Designing a Minibinder for a Borrelia DUF603 Protein

The target is a DUF603 domain-containing protein from Borrelia.

Target sequence: MSRIKKSFDDYVVYFREGKLNDARIAKELGVSRVNVGKMRRRWEALKDDPEYIAGTVKLTIREDTFNNMLARSFEVENEANRLKNQIEIEKNKIALRFLNSFNKYFQLKLQEDFNKAVALHEEIEKQEEKIRNSDFNNYERLNEEMVLKVTKLNELETSIANKEMTLCYKILLKLKSVLDLSKGRE

Starting binder: EKSLEEQFREAFSELEEKIKKDNPAAVEYFKKRAKRNGIDDGKDELSSYLERLFYRFFVIFYIFFYIF

The predicted pose of the binder on its target:
Amino acid sequence: MSRIKKSFDDYVVYFREGKLNDARIAKELGVSRVNVGKMRRRWEALKDDPEYIAGTVKLTIREDTFNNMLARSFEVENEANRLKNQIEIEKNKIALRFLNSFNKYFQLKLQEDFNKAVALHEEIEKQEEKIRNSDFNNYERLNEEMVLKVTKLNELETSIANKEMTLCYKILLKLKSVLDLSKGRE
Amino acid sequence: EKSLEEQFREAFSELEEKIKKDNPAAVEYFKKRAKRNGIDDGKDELSSYLERLFYRFFVIFYIFFYIF
Repeated sequence: MSRIKKSFDDYVVYFREGKLNDARIAKELGVSRVNVGKMRRRWEALKDDPEYIAGTVKLTIREDTFNNMLARSFEVENEANRLKNQIEIEKNKIALRFLNSFNKYFQLKLQEDFNKAVALHEEIEKQEEKIRNSDFNNYERLNEEMVLKVTKLNELETSIANKEMTLCYKILLKLKSVLDLSKGRE
Repeated sequence: EKSLEEQFREAFSELEEKIKKDNPAAVEYFKKRAKRNGIDDGKDELSSYLERLFYRFFVIFYIFFYIF
């Protein structure tokens, strides 16, 4: 009878535990009681053999070593992932410090320029209405005035853009100097 | 849990609100510029401007600090 072929070691687990008689072991393993008895006699002859004992201990130590290596591998991978996340957090903190510094410069350095630009836009809107309502006698003069206003606005907007880029550049250089990420080149 | 992208978008939104409070002239300027240029008003022009500016800074910062 051999629905399932069992190894000697499958029997030895039960023999070492010592809780079940051969009939119960046969039931659990799906083998004959005669086979269990045969395997028990074999184990009884081997259990005190120094060579058999040494092989069993060697296998147990090898399995424990492998399991410890797996556990340490998972620990190292988890630590690496944690460090990667920490680096991304630090990058975002630097970006947030830039945003806050930039807002302060908007308030302190550009607010007057924005007020002037809004006023010029309003003047241009008024001039557009004048042109729209003009007769042919005034049309060319009003358009010449409009060109001057638009030219002033374009100059102001260019100045604002240049100041913004200069401020961004200065803030970036200051943050780089404080963080000292490039200073191994000094 | 919040992703790093979500954390960034929240911080960006907070900065935008602070600019609206502290510098209303900037808000009005971008509205006027968009209207003059015929750009659609359905989007927040200040928000679009800040996203472009910050993206440019962020790219330069990452290139400068972490690649070179």

All structures and binding changes here are predicted by a computer model, and none is measured.

The first candidate changes binder Ala26 to Ile in helix 2, where alanine rests against target Phe114. Predicted affinity rises, and this becomes the working design. Isoleucine touches both Phe114 and Phe106 of the target, so its larger hydrophobic side chain probably fills space between the rings. Contacts along binder helix 1 shift too.

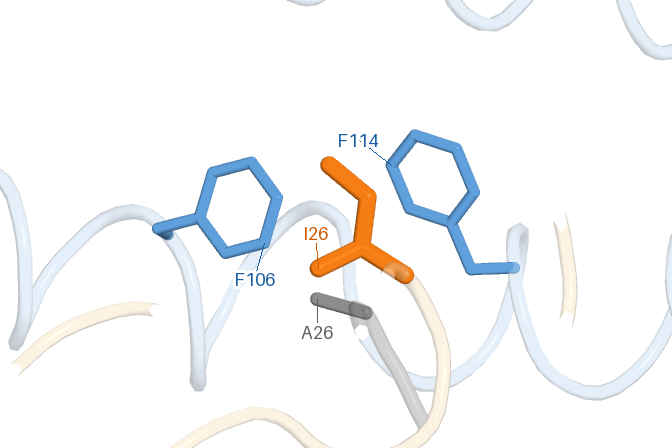
Ala26 to Ile beside target Phe106 and Phe114, with the old side chain gray, the new one orange and target residues blue. Throughout, dashed lines are the polar contacts of just the one model drawn; the description keeps to bonds found in a majority of the models.

Next comes Phe65 to Leu in binder helix 3, where the ring lies against target Lys91. Predicted affinity holds steady, so phenylalanine stays. Leucine only grazes target Leu179, suggesting that the original contact contributes little.

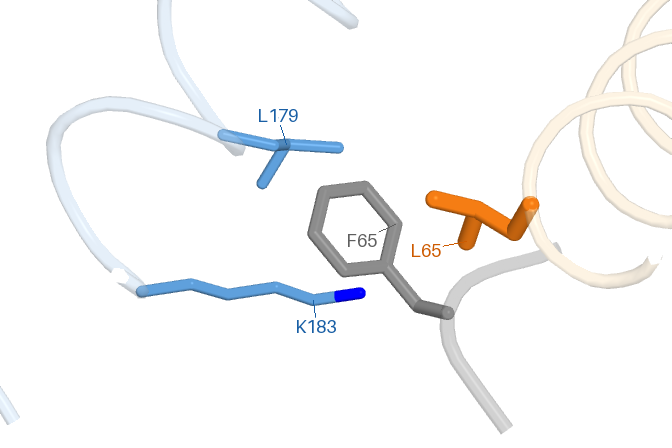
Phe65 to Leu near target Leu179 and Lys183, with the old binder overlaid on the new pose.

Another candidate combines Leu15 to Met in helix 1 with Phe57 to Ile and Phe61 to Ile in helix 3. Leu15 touches target Leu99 and Asn100; Phe57 meets target Phe98, Leu99 and Ile171; and Phe61 meets target Ile94 and Leu175. The candidate scores about level with the working design and is set aside. Met15 keeps the same partners, Ile57 loses Phe98, and Ile61 moves to target Ala95 and Phe98. Hydrophobic packing seems merely redistributed, though individual effects could cancel.

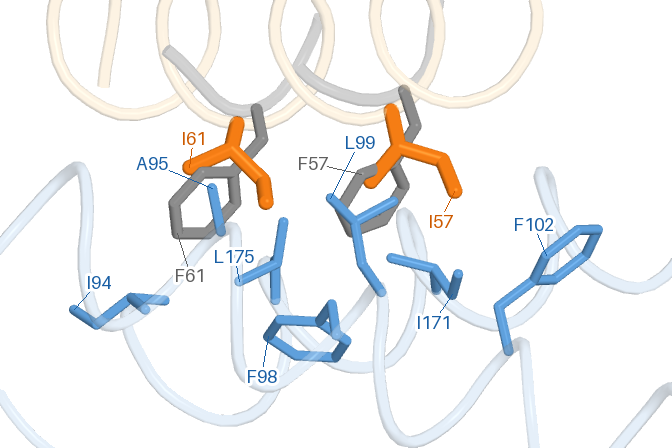
Phe57 to Ile and Phe61 to Ile among target Ile94, Ala95, Phe98, Leu99, Ile171 and Leu175.

Binder Leu15 to Gln puts a polar side chain where leucine contacts target Leu99 and Asn100. Predicted affinity hardly moves, and leucine remains. Glutamine retains the Leu99 contact, perhaps because its methylene groups can stand in for part of leucine.

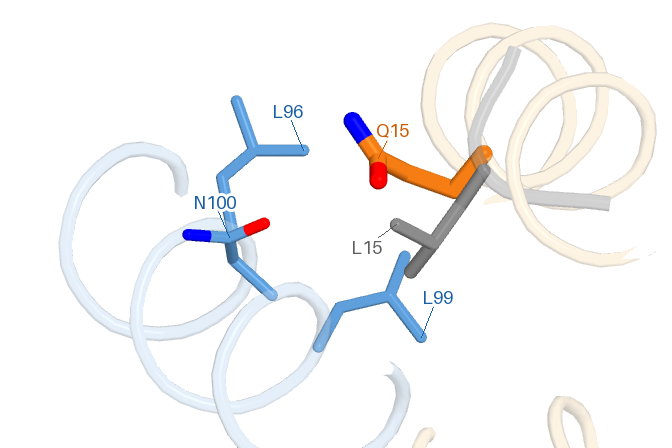
Leu15 to Gln beside target Leu96, Leu99 and Asn100.

Phe64 to Tyr adds a hydroxyl to a helix 3 ring that leans on target Lys176. By the model, this candidate is about as likely to bind, and it is not kept. Tyrosine also reaches target Leu172 but gains no hydrogen bond to the target, so the hydroxyl apparently offers little.

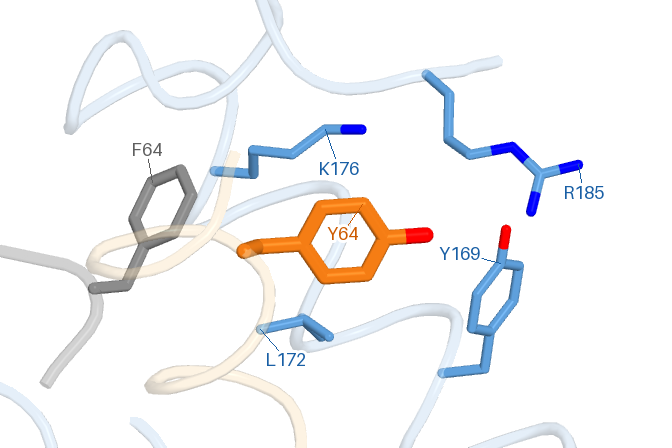
Phe64 to Tyr near target Leu172 and Lys176, with the old binder overlaid on the new pose.

Phe68 to Ala trims the binder's C-terminal residue, which has no stable target contact. Predicted affinity is essentially unchanged, and the working design stands. Alanine makes no lasting contact either, and although packing shifts elsewhere, this position appears to lie outside the interface.

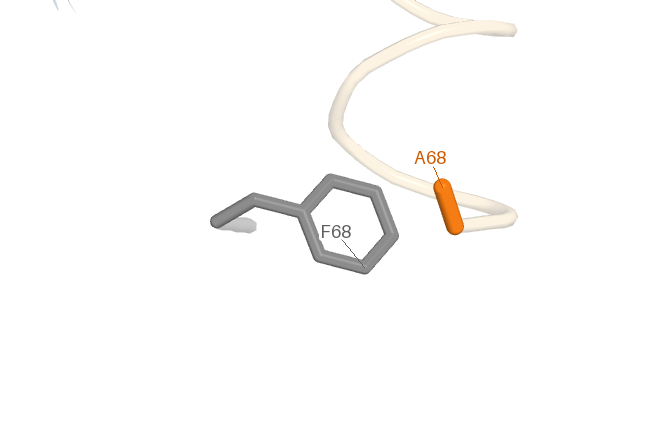
Phe68 to Ala, with the old binder overlaid on the new pose and no target residue close enough to draw.

Asn23 to Met alters the loop between binder helices 1 and 2, where asparagine hydrogen-bonds to target Asn103 and touches target Phe106. The mutation is predicted to strengthen binding and joins the working design. Methionine spreads across target Phe106, Gln107, Gln111 and Phe114. Its long, flexible, nonpolar side chain probably covers this aromatic patch well enough to outweigh the hydrogen bonds to Asn103 lost from binder positions 22 and 23.

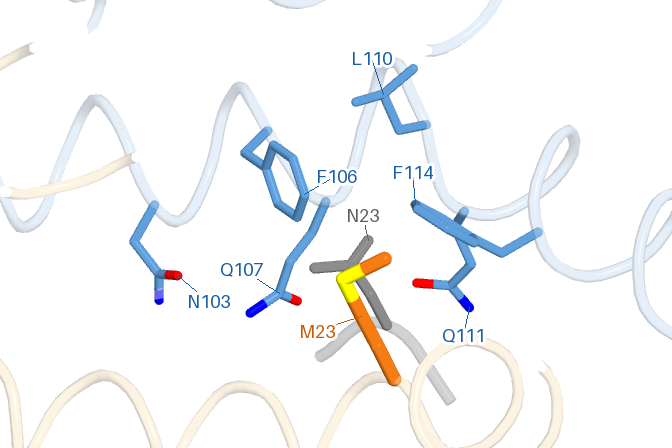
Asn23 to Met among target Asn103, Phe106, Gln107, Leu110, Gln111 and Phe114.

Glu1 to Met changes the binder's N-terminal residue, which has no consistent partner on the target. Predicted affinity falls sharply, and the mutation is dropped. The model can no longer place the binder reliably, so contacts do not explain the result. Acidic residues often stabilize the start of a helix, but that explanation is speculative here.

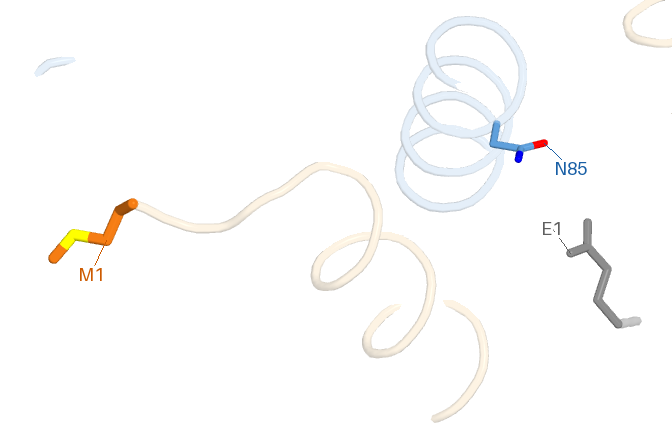
Glu1 to Met near target Asn85, with the variant overlaid on the earlier pose.

Phe64 to Val shrinks a binder side chain that now rests on target Leu175. The candidate scores about the same and is left behind. Valine touches target Leu175 and Leu179. Together with the tyrosine result, this suggests that position 64 tolerates a range of sizes.

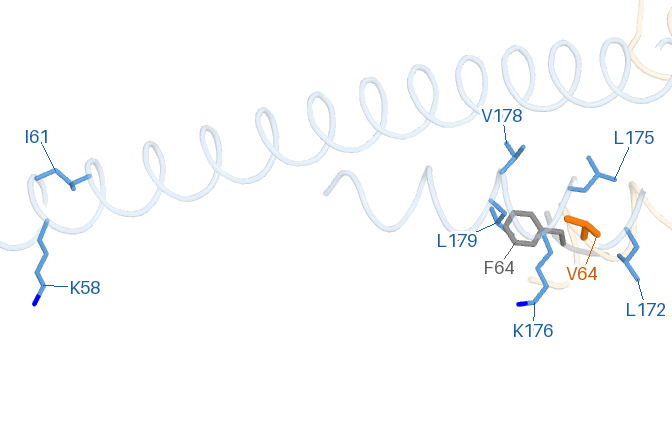
Phe64 to Val near target Leu172, Leu175, Lys176 and Leu179.

In helix 1, Leu15 to Pro replaces a side chain now touching target Leu99 and Asn103. Predicted affinity decreases greatly, so leucine stays. No reliable arrangement of the complex emerges. Since glutamine is tolerated here, the likely problem is the backbone: proline lacks the amide hydrogen that helical hydrogen bonding needs, and it can kink a helix.

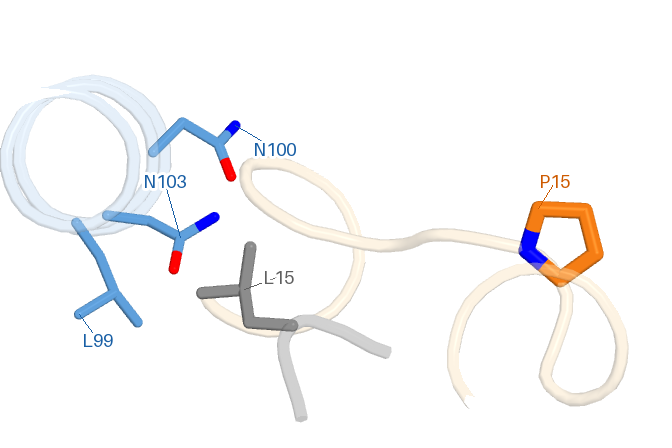
Leu15 to Pro near target Leu99, Asn100 and Asn103, with the variant overlaid on the earlier pose.

Binder Phe61 to Ile is now tried alone, replacing a ring that meets target Ile94 and Ala95. Predicted binding is much as before, and the working design is unchanged. Isoleucine contacts target Ala95 and Leu175, apparently an even exchange of hydrophobic partners.

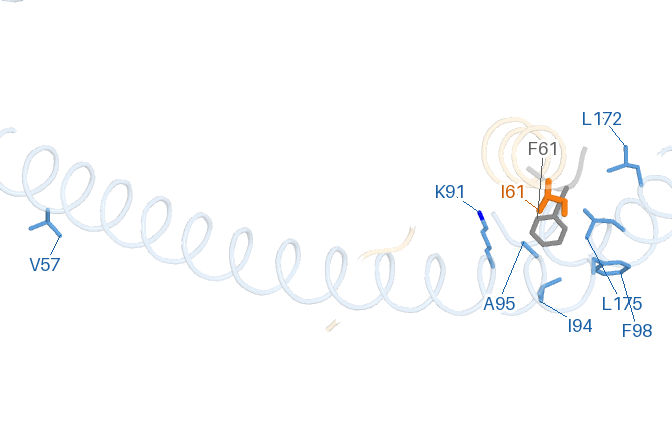
Phe61 to Ile near target Ile94, Ala95, Phe98 and Leu175.

The next candidate joins Lys18 to Glu and Asp22 to Asn, both in helix 1, with Phe61 to Ile. Lys18 only brushes target Asn103, Asp22 scarcely reaches target Gln107 and Gln111, and Phe61 lies against target Ile94 and Ala95. Predicted affinity increases, and all three mutations carry forward. Glu18 hydrogen-bonds to Asn103, while Asn22 hydrogen-bonds to Gln107 and makes a backbone hydrogen bond with Gln111. Ile61 keeps the Ala95 contact. Because Phe61 to Ile alone is neutral, the new polar contacts are the likelier cause, though neither helix 1 mutation can be credited separately.

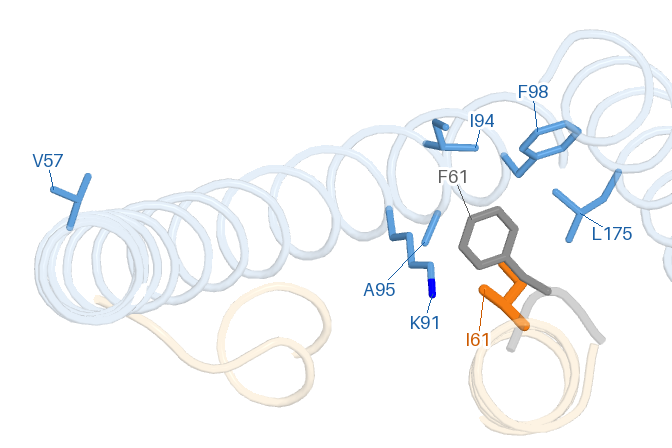
Phe61 to Ile in the combined candidate, near target Lys91, Ile94, Ala95 and Leu175.

Phe57 to Leu replaces a helix 3 ring set among target Phe98, Leu99, Phe102 and Ile171. This candidate scores above the working design and takes its place. Leucine gives up Phe98, keeps the others and gains target Leu172, while binder Tyr49 picks up target Phe106 and Phe114. The smaller side chain may let the helix settle more snugly. Isoleucine here brings no gain in the earlier combination, which could reflect its different branching or the accompanying mutations.

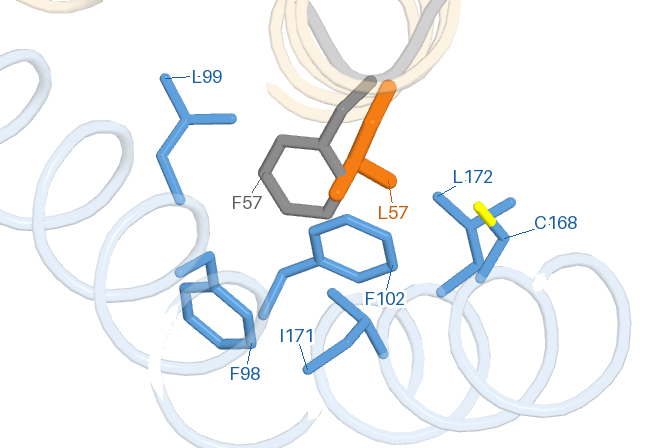
Phe57 to Leu among target Phe98, Leu99, Phe102, Ile171 and Leu172.

Asn22 to Asp, Met23 to Asn and Tyr49 to Phe come together. Asn22 hydrogen-bonds to target Gln107 and Gln111, and Met23 covers those residues plus target Phe106, Leu110 and Phe114. Tyr49, in helix 3, touches the same rings and hydrogen-bonds to target Glu164. The candidate scores far below the working design and is discarded. Asp22 has no lasting contact, Asn23 touches only Gln107, and Phe49 loses Phe114 and the hydrogen bond. Lost packing and polar contacts probably outweigh a new salt bridge between binder Arg56 and target Glu164, but each mutation's share is unknown.

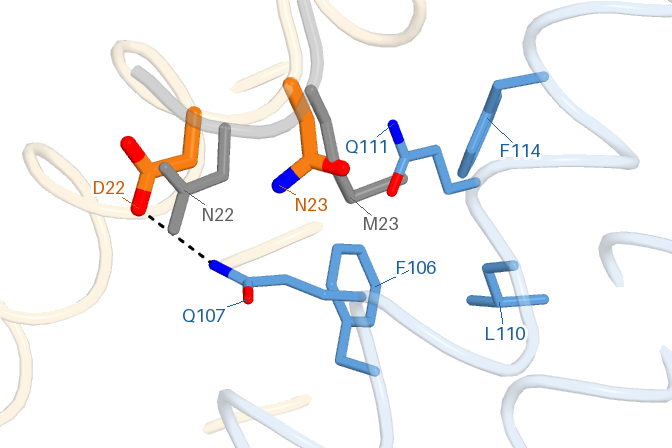
Met23 to Asn and Asn22 to Asp beside target Phe106, Gln107, Leu110, Gln111 and Phe114.

Another combination is Met23 to Leu, Leu57 to Glu and Phe65 to Glu. Met23 covers the target patch from Phe106 to Phe114; Leu57 sits among target Leu99, Phe102, Ile171 and Leu172; and Phe65 meets target Lys91, Ile94 and Leu179. The mutations are predicted to weaken binding severely, and none is kept. The model finds no dependable binding geometry. Burying a charge at position 57 is a plausible cause, since glutamate would shed water to sit among nonpolar groups, but no candidate isolates it.

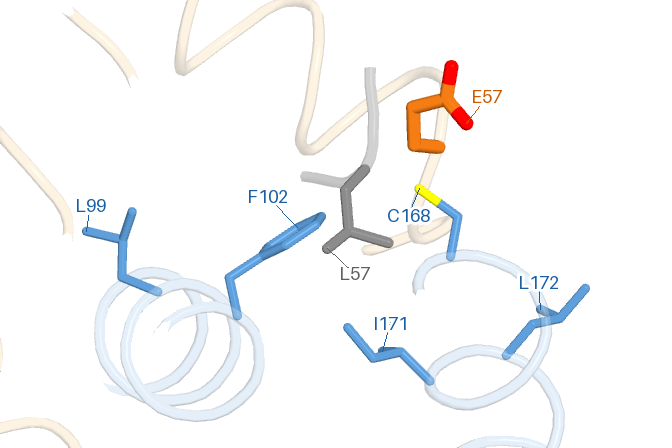
Leu57 to Glu among target Leu99, Phe102, Ile171 and Leu172, with the variant overlaid on the earlier pose.

The best design carries Lys18 to Glu, Asp22 to Asn, Asn23 to Met, Ala26 to Ile, Phe57 to Leu and Phe61 to Ile. Its predicted affinity is far above that of the starting binder, and the model is confident in its interface.

Final binder: EKSLEEQFREAFSELEEEIKKNMPAIVEYFKKRAKRNGIDDGKDELSSYLERLFYRLFVIIYIFFYIF

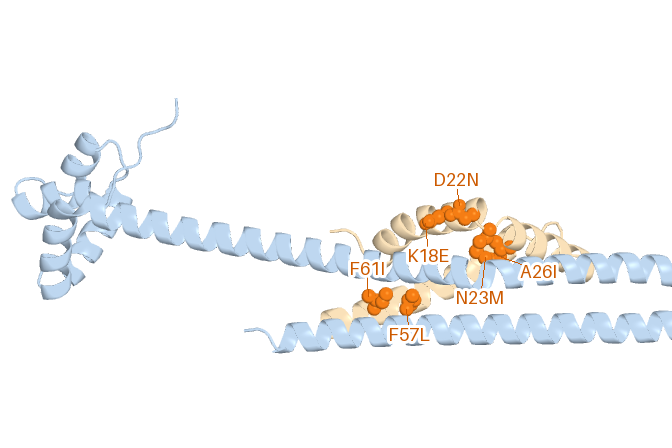
The final complex, with the target pale blue, the binder pale orange and side chains that differ from the start shown as orange spheres.

Against this target, the predictions favor covering target Phe106 and Phe114 with substantial nonpolar side chains, here binder Met23 and Ile26. They also favor leucine at binder position 57, against target Leu99, Phe102, Ile171 and Leu172. Target Asn103, Gln107 and Gln111 appear to suit hydrogen-bonding partners such as binder Glu18 and Asn22, which are supported only as a pair. The modelled interface also retains hydrogen bonds from binder Tyr29 and Tyr49 to target Glu157 and Glu164, respectively, and a salt bridge from binder Lys32 to target Glu125, none tested alone.

Binder positions 61, 64, 65 and 68 tolerate the single mutations tried, without predicted gain. The predictions argue against proline at position 15 and, for unclear reasons, methionine in place of Glu1. Less directly, they warn against burying a charge at position 57 or stripping the contacts of positions 22, 23 and 49 together.